Client: My target is Doc, the toxin of a bacterial toxin-antitoxin pair. Its sequence is: MSKREYLTLADTLAMHAVLIRKYGGAPGIRDVGALESALYRPQTGYYVDVIQEAAALLESLAINHLFVDGNKRVSFAVTDTFLRLNGYRFAISANEIHAKFIELYDAGRFRFDVLEQWLRQVVQPTPLPCT

The starting design is a 94-residue minibinder: SVEAVIEQAKSFIKHIIVYLKIVAGSEELRRVEERFKKLEARGITLEEATEILRKLQKLLREAKARLPEFAWLLEFIIEIAQLVIENLERELRQ

Modelled complex:
């Protein structure tokens, strides 16, 4: 029904460059092919909705060491942008998201099924401006 | 390369237009989209991509001023647009 908007390699590289400029770290990508695979994963037709697609994207970008630095920041920025382009948003603050990322990552629980469950709790349709 | 920078700009222009339609659709945005589609059909130049991105940046800033609940992403998109403009301008100077 609705056409899904997916982020491209070019989009992700631009986002990474901005994040490195703002927050520091070394530029560079370790594995372009793996990055392309991560960006295509939500497009395979395997996932039932935008939440599963976002979970797949977030997992793949965060844990596969695709960049020299900024992998977690890129995974959040790309996933947040993906959700917003498709009419969704995180309904919790950036600080709460960051805390959850650290919790799951340190516990070894940063994986698809856990991320899907969490995203279903905290992602909502974007409220439209009053018209 | 020139081709790579133009392709990056085209991809990003399309995404900005999609997002602005969601949060702040306007007649000015529609005119920018129509101009972009015409330019893309015949092969957009570095100068034309820069012009479109600057117009979209202006619209993003106007949306940010009106929509504080979207300010984080709008500011991030404005910064990415600036990076892409810098890449286009670098190619123009060569």
């Amino acid at each position: 029904m609705s056409k899904r908007e997916y982020l491209t390699l070019a989009d992700t590289l631009a986002m990474h460059a901005v994040l490195i400029r703002k927050y520091g770290g070394a530029p560079g990508i370790r594995d372009v092919g793996a990055l392309e695979s991560a960006l295509y994963r939500p497009q395979t037709g395997y996932y039932v909705d935008v939440i599963q697609e976002a979970a797949a994207l977030l997992e793949s970008l965060a844990i596969n060491h695709l960049f020299v630095d900024g992998n977690k920041r890129v995974s959040f920025a790309v996933t947040d942008t993906f959700l917003r382009l498709n009419g969704y948003r995180f309904a919790i603050s950036a600080n709460e998201i960051h805390a959850k990322f650290i919790e799951l990552y340190d516990a070894g629980r940063f994986r698809f099924d856990v991320l899907e469950q969490w995203l279903r709790q905290v992602v909502q349709p974007t409220p439209l401006p009053c018209t | 390369s020139v081709e790579a920078v133009i392709e990056q700009a085209k991809s990003f222009i399309k995404h900005i237009i999609v997002y602005l339609k969601i949060v702040a659709g306007s007649e000015e945005l529609r005119r920018v989209e129509e101009r972009f589609k015409k330019l893309e059909a015949r092969g957009i130049t570095l100068e034309e991509a820069t012009e479109i991105l600057r117009k979209l940046q202006k619209l993003l800033r106007e949306a940010k001023a009106r929509l504080p609940e979207f300010a984080w992403l709008l500011e991030f998109i404005i910064e990415i647009a600036q990076l892409v403009i810098e890449n286009l301008e670098r190619e123009l100077r060569q």

What site does it cover?

Consultant: A mostly helical surface, flanked by loops. Binder helix 1 lies against the target's Thr8, Asp11 and Leu85, while helix 4 covers the target's Met15 and Val18 and pairs with its Arg21 and Lys22. Both helices meet target Arg84. All the structures and changes in binding here come from computation, not measurement.

Client: What happens with valine in place of the binder's Leu67, in a loop, and tryptophan in place of Phe70, on helix 4?

Consultant: The prediction is about level, so the starting design remains our baseline, the best so far. Val67 gives up leucine's faint contact with target Pro129, and the ring at position 70 moves from target Thr126 to Arg84. Binder Tyr19 also picks up target Thr81 and Leu85. Gains and losses may cancel.

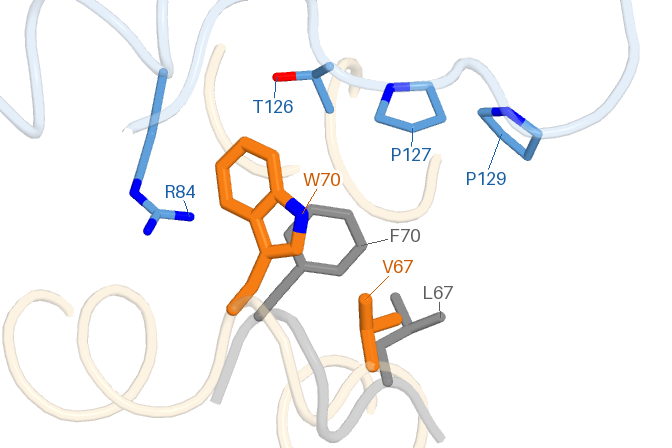
Tryptophan for Phe70 and valine for Leu67 near target Arg84, Thr126 and Pro129, with old side chains gray, new ones orange and target residues blue. Here and below, any dashes link polar atoms that lie close in one sampled model; the description keeps to bonds found in a majority of the models.

Client: And tyrosine in place of Leu83, on helix 4?

Consultant: That comes out ahead in the prediction and becomes the baseline. Like leucine, tyrosine rests on the target's Ala14, Ala17 and Val18, though it no longer touches Arg21. Small alanines may leave room that a broad ring covers well.

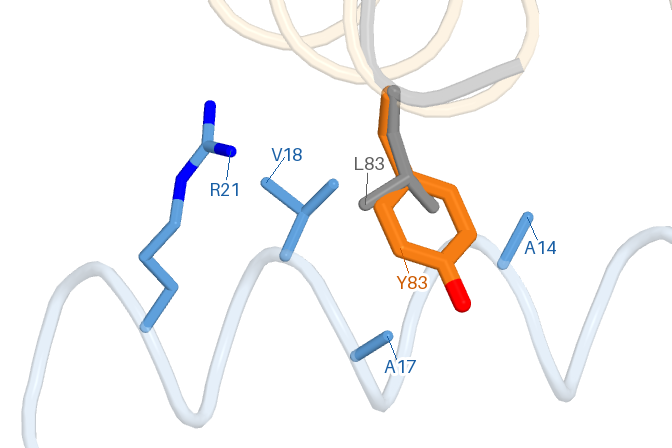
Tyrosine for Leu83, beside target Ala14, Ala17, Val18 and Arg21.

Client: What about leucine in place of the binder's Val18, on helix 1?

Consultant: It is expected to be a weaker binder, so valine stays. Both residues touch target Glu5 and Leu85, but binder His15 loses a hydrogen bond to the backbone of target Tyr6. Perhaps the longer side chain nudges the helix out of position.

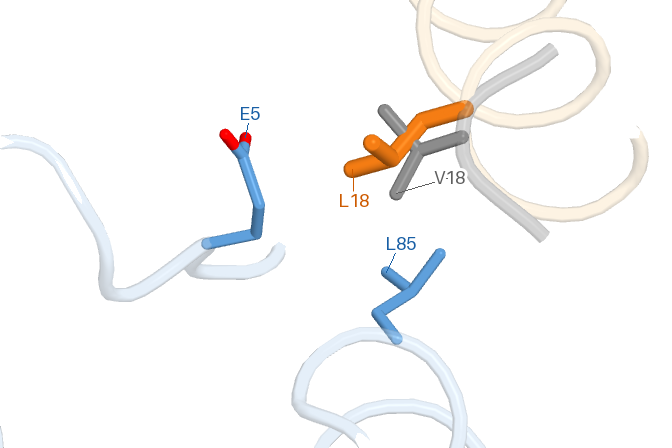
Leucine for binder Val18, beside target Glu5 and Leu85.

Client: How does phenylalanine do in place of Tyr19, next door?

Consultant: It falls behind in the prediction and is dropped. Either ring lies against target Arg84, which binder Phe70 now touches too. Tyrosine's hydroxyl may suit those polar surroundings, but the contacts don't explain the loss.

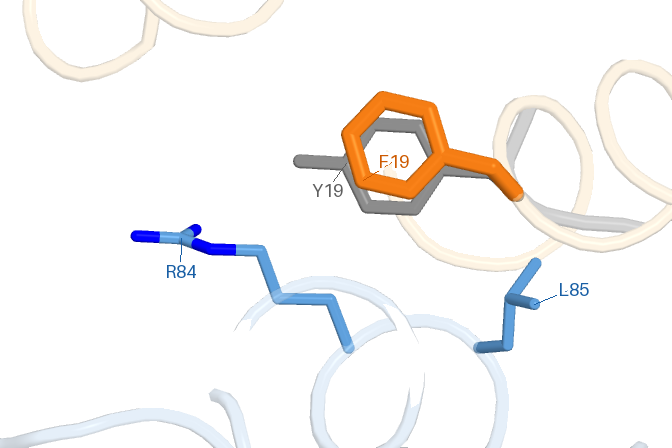
Phenylalanine for Tyr19, near target Arg84 and Leu85.

Client: Suppose helix 4 has tyrosines in place of both Ile80 and Glu86?

Consultant: That round comes out far behind in the prediction, and neither swap is kept. In the baseline, Ile80 sits against target Met15 and Val18, and Glu86 forms a salt bridge with target Arg21. The variant can't be placed reliably on the target, so its contacts are unknown. Crowding or the lost charge could be responsible.

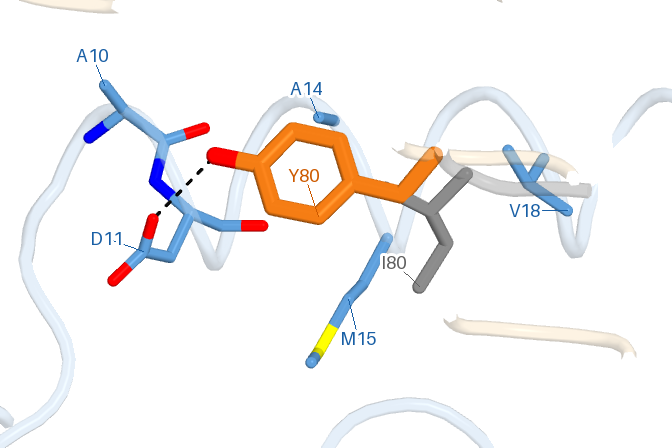
Tyrosine for Ile80, with target Ala14, Met15 and Val18.

Client: And glutamine in place of Leu39, on helix 2?

Consultant: Predicted binding is essentially unchanged, and the baseline stands. Neither residue makes lasting contact with the target. Binder His15 gains a contact with target Leu7, to no evident benefit.

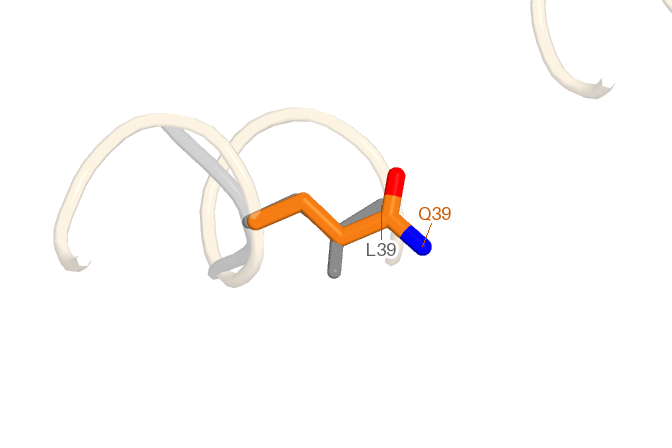
Glutamine for Leu39, with no target residue close enough to draw.

Client: What if phenylalanine in place of Tyr19 comes with aspartate in place of Glu86?

Consultant: The pair is predicted to destabilize the complex and is set aside. Aspartate keeps the charge but loses the salt bridge to target Arg21, probably because it is shorter. Phe19 still meets target Arg84, as does binder Phe70, and binder His15 gains target Leu7. Phe19 already falls behind alone, so aspartate's share is uncertain.

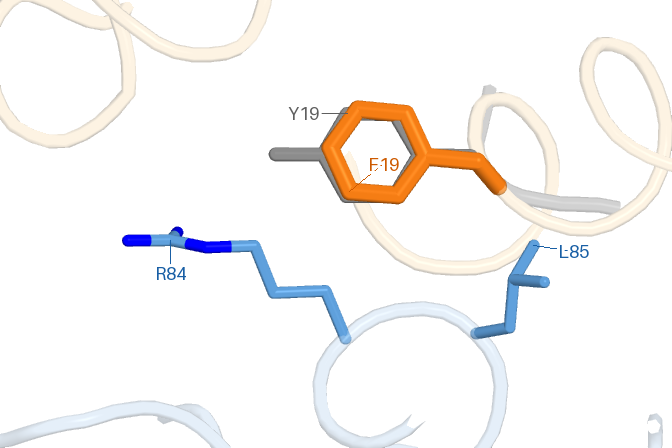
Phenylalanine for Tyr19, shown with target Arg84 and Leu85.

Client: How about aspartate in place of Trp72, on helix 4?

Consultant: This is expected to be a much stronger binder, and it becomes the baseline. Tryptophan only grazes the target's Phe76 and Asp80, whereas aspartate forms a salt bridge with target Arg84. The likely gain lies in trading a bulky, underused ring for a charge that complements the arginine.

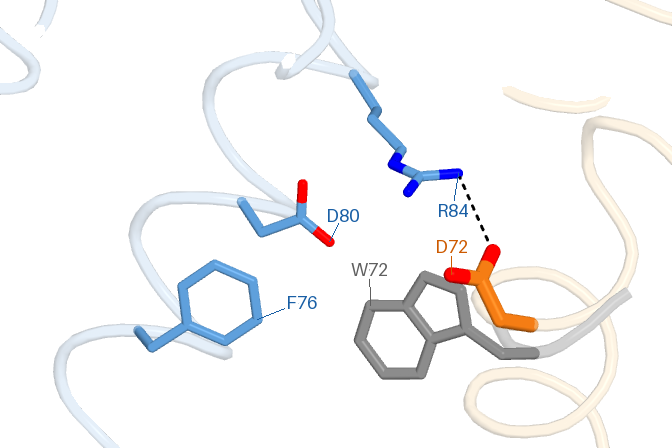
Aspartate for Trp72, near target Phe76, Asp80 and Arg84.

Client: What does histidine do in place of Phe12, on helix 1?

Consultant: It is predicted to destabilize the complex severely, so phenylalanine stays. Histidine presses against target Asp11, which phenylalanine merely brushes, and the bridge from binder Asp72 to target Arg84 disappears. Phe12 may help hold the binder's helices in register, which would account for an effect on another helix.

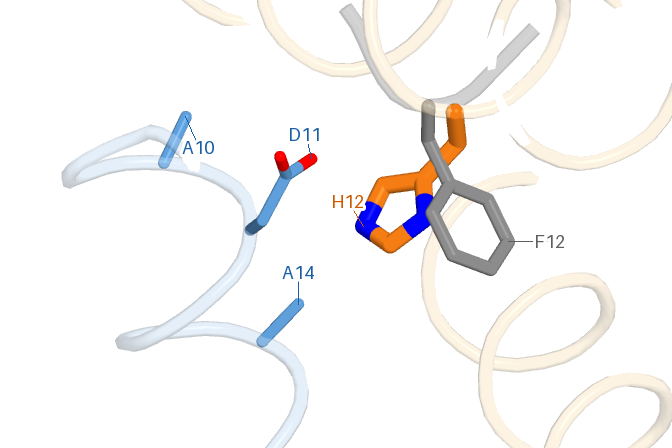
Histidine for Phe12, near target Ala10, Asp11 and Ala14.

Client: And tyrosine in place of Ser11, on the same helix?

Consultant: It lands far behind in the prediction and is discarded. Serine hydrogen-bonds to target Thr8 and Asp11, while tyrosine just leans on Thr8. The ring is probably too large for a spot where the two chains come so close.

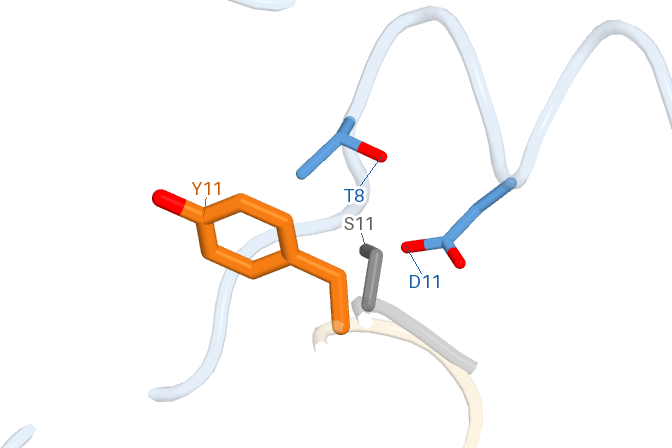
Tyrosine for Ser11, beside target Thr8 and Asp11.

Client: What about glycine in place of Ser11?

Consultant: The prediction is roughly a tie, and the baseline keeps serine. Glycine loses the hydrogen bonds to target Thr8 and Asp11 and makes no stable contact instead. That suggests tyrosine's penalty comes mainly from bulk rather than from the missing bonds.

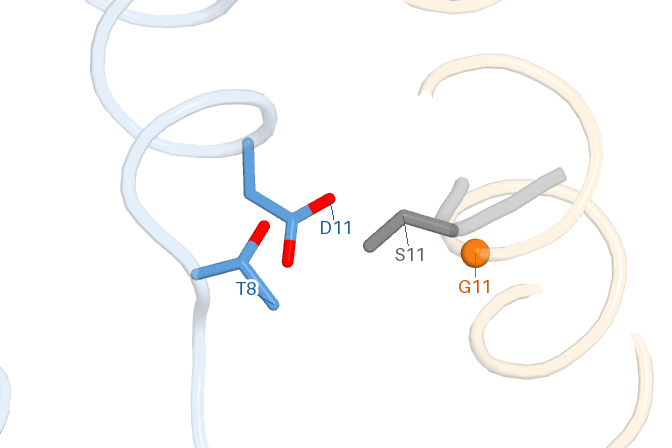
Glycine for Ser11, beside target Thr8 and Asp11.

Client: How does asparagine fare in place of Asp72?

Consultant: Weaker binding is expected, so aspartate stays. Asparagine is similar in size but neutral, and the salt bridge to target Arg84 gives way to no persistent contact at all. This points to charge as what matters here.

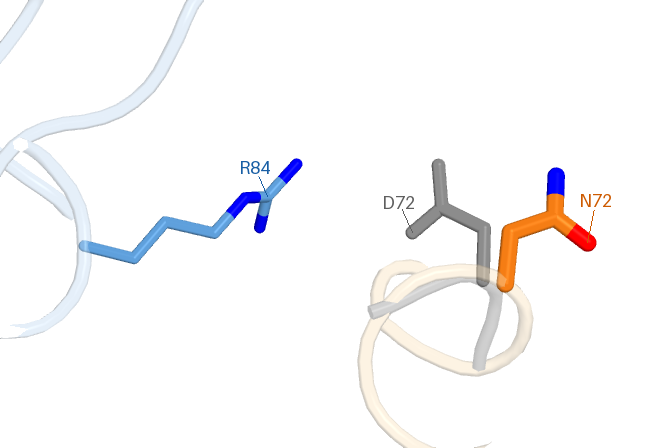
Asparagine for Asp72, with target Arg84.

Client: And methionine in place of Leu73, on helix 4?

Consultant: That swap is predicted to stabilize the complex and joins the baseline. Leucine touches target Arg84; methionine reaches the target's Asp80 and Thr81 as well, while binder Phe76 loses target Val18. Methionine may fit this space more comfortably than leucine, though the added contacts need not be the cause.

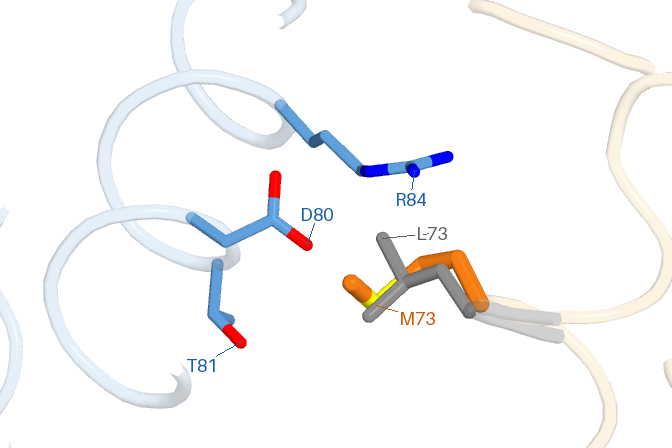
Methionine for Leu73, near target Asp80, Thr81 and Arg84.

Client: What of a round with methionine in place of Ile22, on helix 1, and proline in place of Gly25, in the following loop?

Consultant: Together they come out ahead in the prediction, and both are carried forward. Met22 keeps isoleucine's contact with target Leu85 and extends to Gly87 and Leu128 in the target's loops. Position 25 has no regular target contact either way, though proline could stiffen the binder's loop. Neither swap can be credited alone.

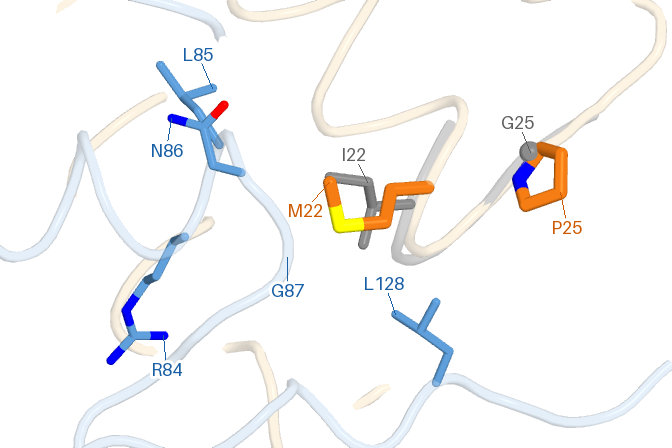
Methionine for Ile22 and proline for Gly25, with target Leu85, Gly87 and Leu128.

Client: And serine in place of Met22, with isoleucine in place of Glu79 on helix 4?

Consultant: This variant is expected to bind more weakly, so the baseline holds. Serine gives up methionine's packing and only skims target Leu128. Ile79 touches target Val18 but forfeits the salt bridge to target Lys22. Either loss, or both, could matter.

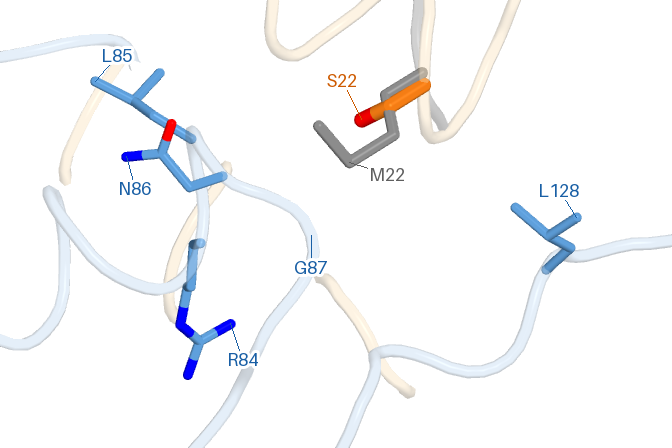
Serine for Met22, near target Leu85, Gly87 and Leu128.

Client: What happens with isoleucine in place of Met73?

Consultant: It comes out about even in the prediction, and methionine is retained. In this baseline methionine touches target Thr81 and Arg84, while isoleucine touches only Arg84, as leucine does. So the contacts alone don't explain methionine's advantage over leucine.

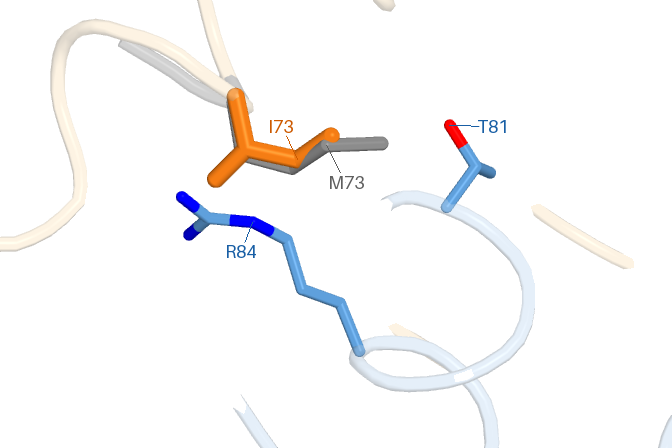
Isoleucine for Met73, beside target Thr81 and Arg84.

Client: Which design is best overall?

Consultant: The one carrying Met22, Pro25, Asp72, Met73 and Tyr83. It comes out far ahead of the start in the prediction, with a confidently modelled interface. Its sequence is: SVEAVIEQAKSFIKHIIVYLKMVAPSEELRRVEERFKKLEARGITLEEATEILRKLQKLLREAKARLPEFADMLEFIIEIAQYVIENLERELRQ

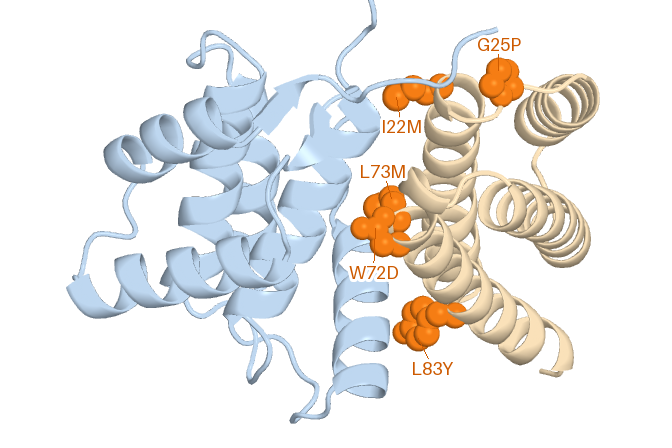
The final complex, with the target pale blue, the binder pale orange and side chains that differ from the start as orange spheres.

Client: So what does this target want from a binder?

Consultant: The predictions favor nonpolar packing bordered by acidic side chains. The clearest preference is a negative charge at binder position 72, facing target Arg84. Binder Glu79 and Glu86 pair with target Lys22 and Arg21, though neither is changed alone. Binder Phe76 and Ile80 cover target Met15, tyrosine is favored over leucine at 83, and methionine or isoleucine serves at 73.

On helix 1, they favor a small residue at 11, phenylalanine at 12, valine at 18 and tyrosine at 19, with binder His15 hydrogen-bonded to target Asp11. Methionine at 22 is favored in company with proline at 25. They count against bulk at 11, histidine at 12, leucine at 18, phenylalanine at 19, a neutral residue at 72, serine at 22 combined with isoleucine at 79, and paired tyrosines at 80 and 86.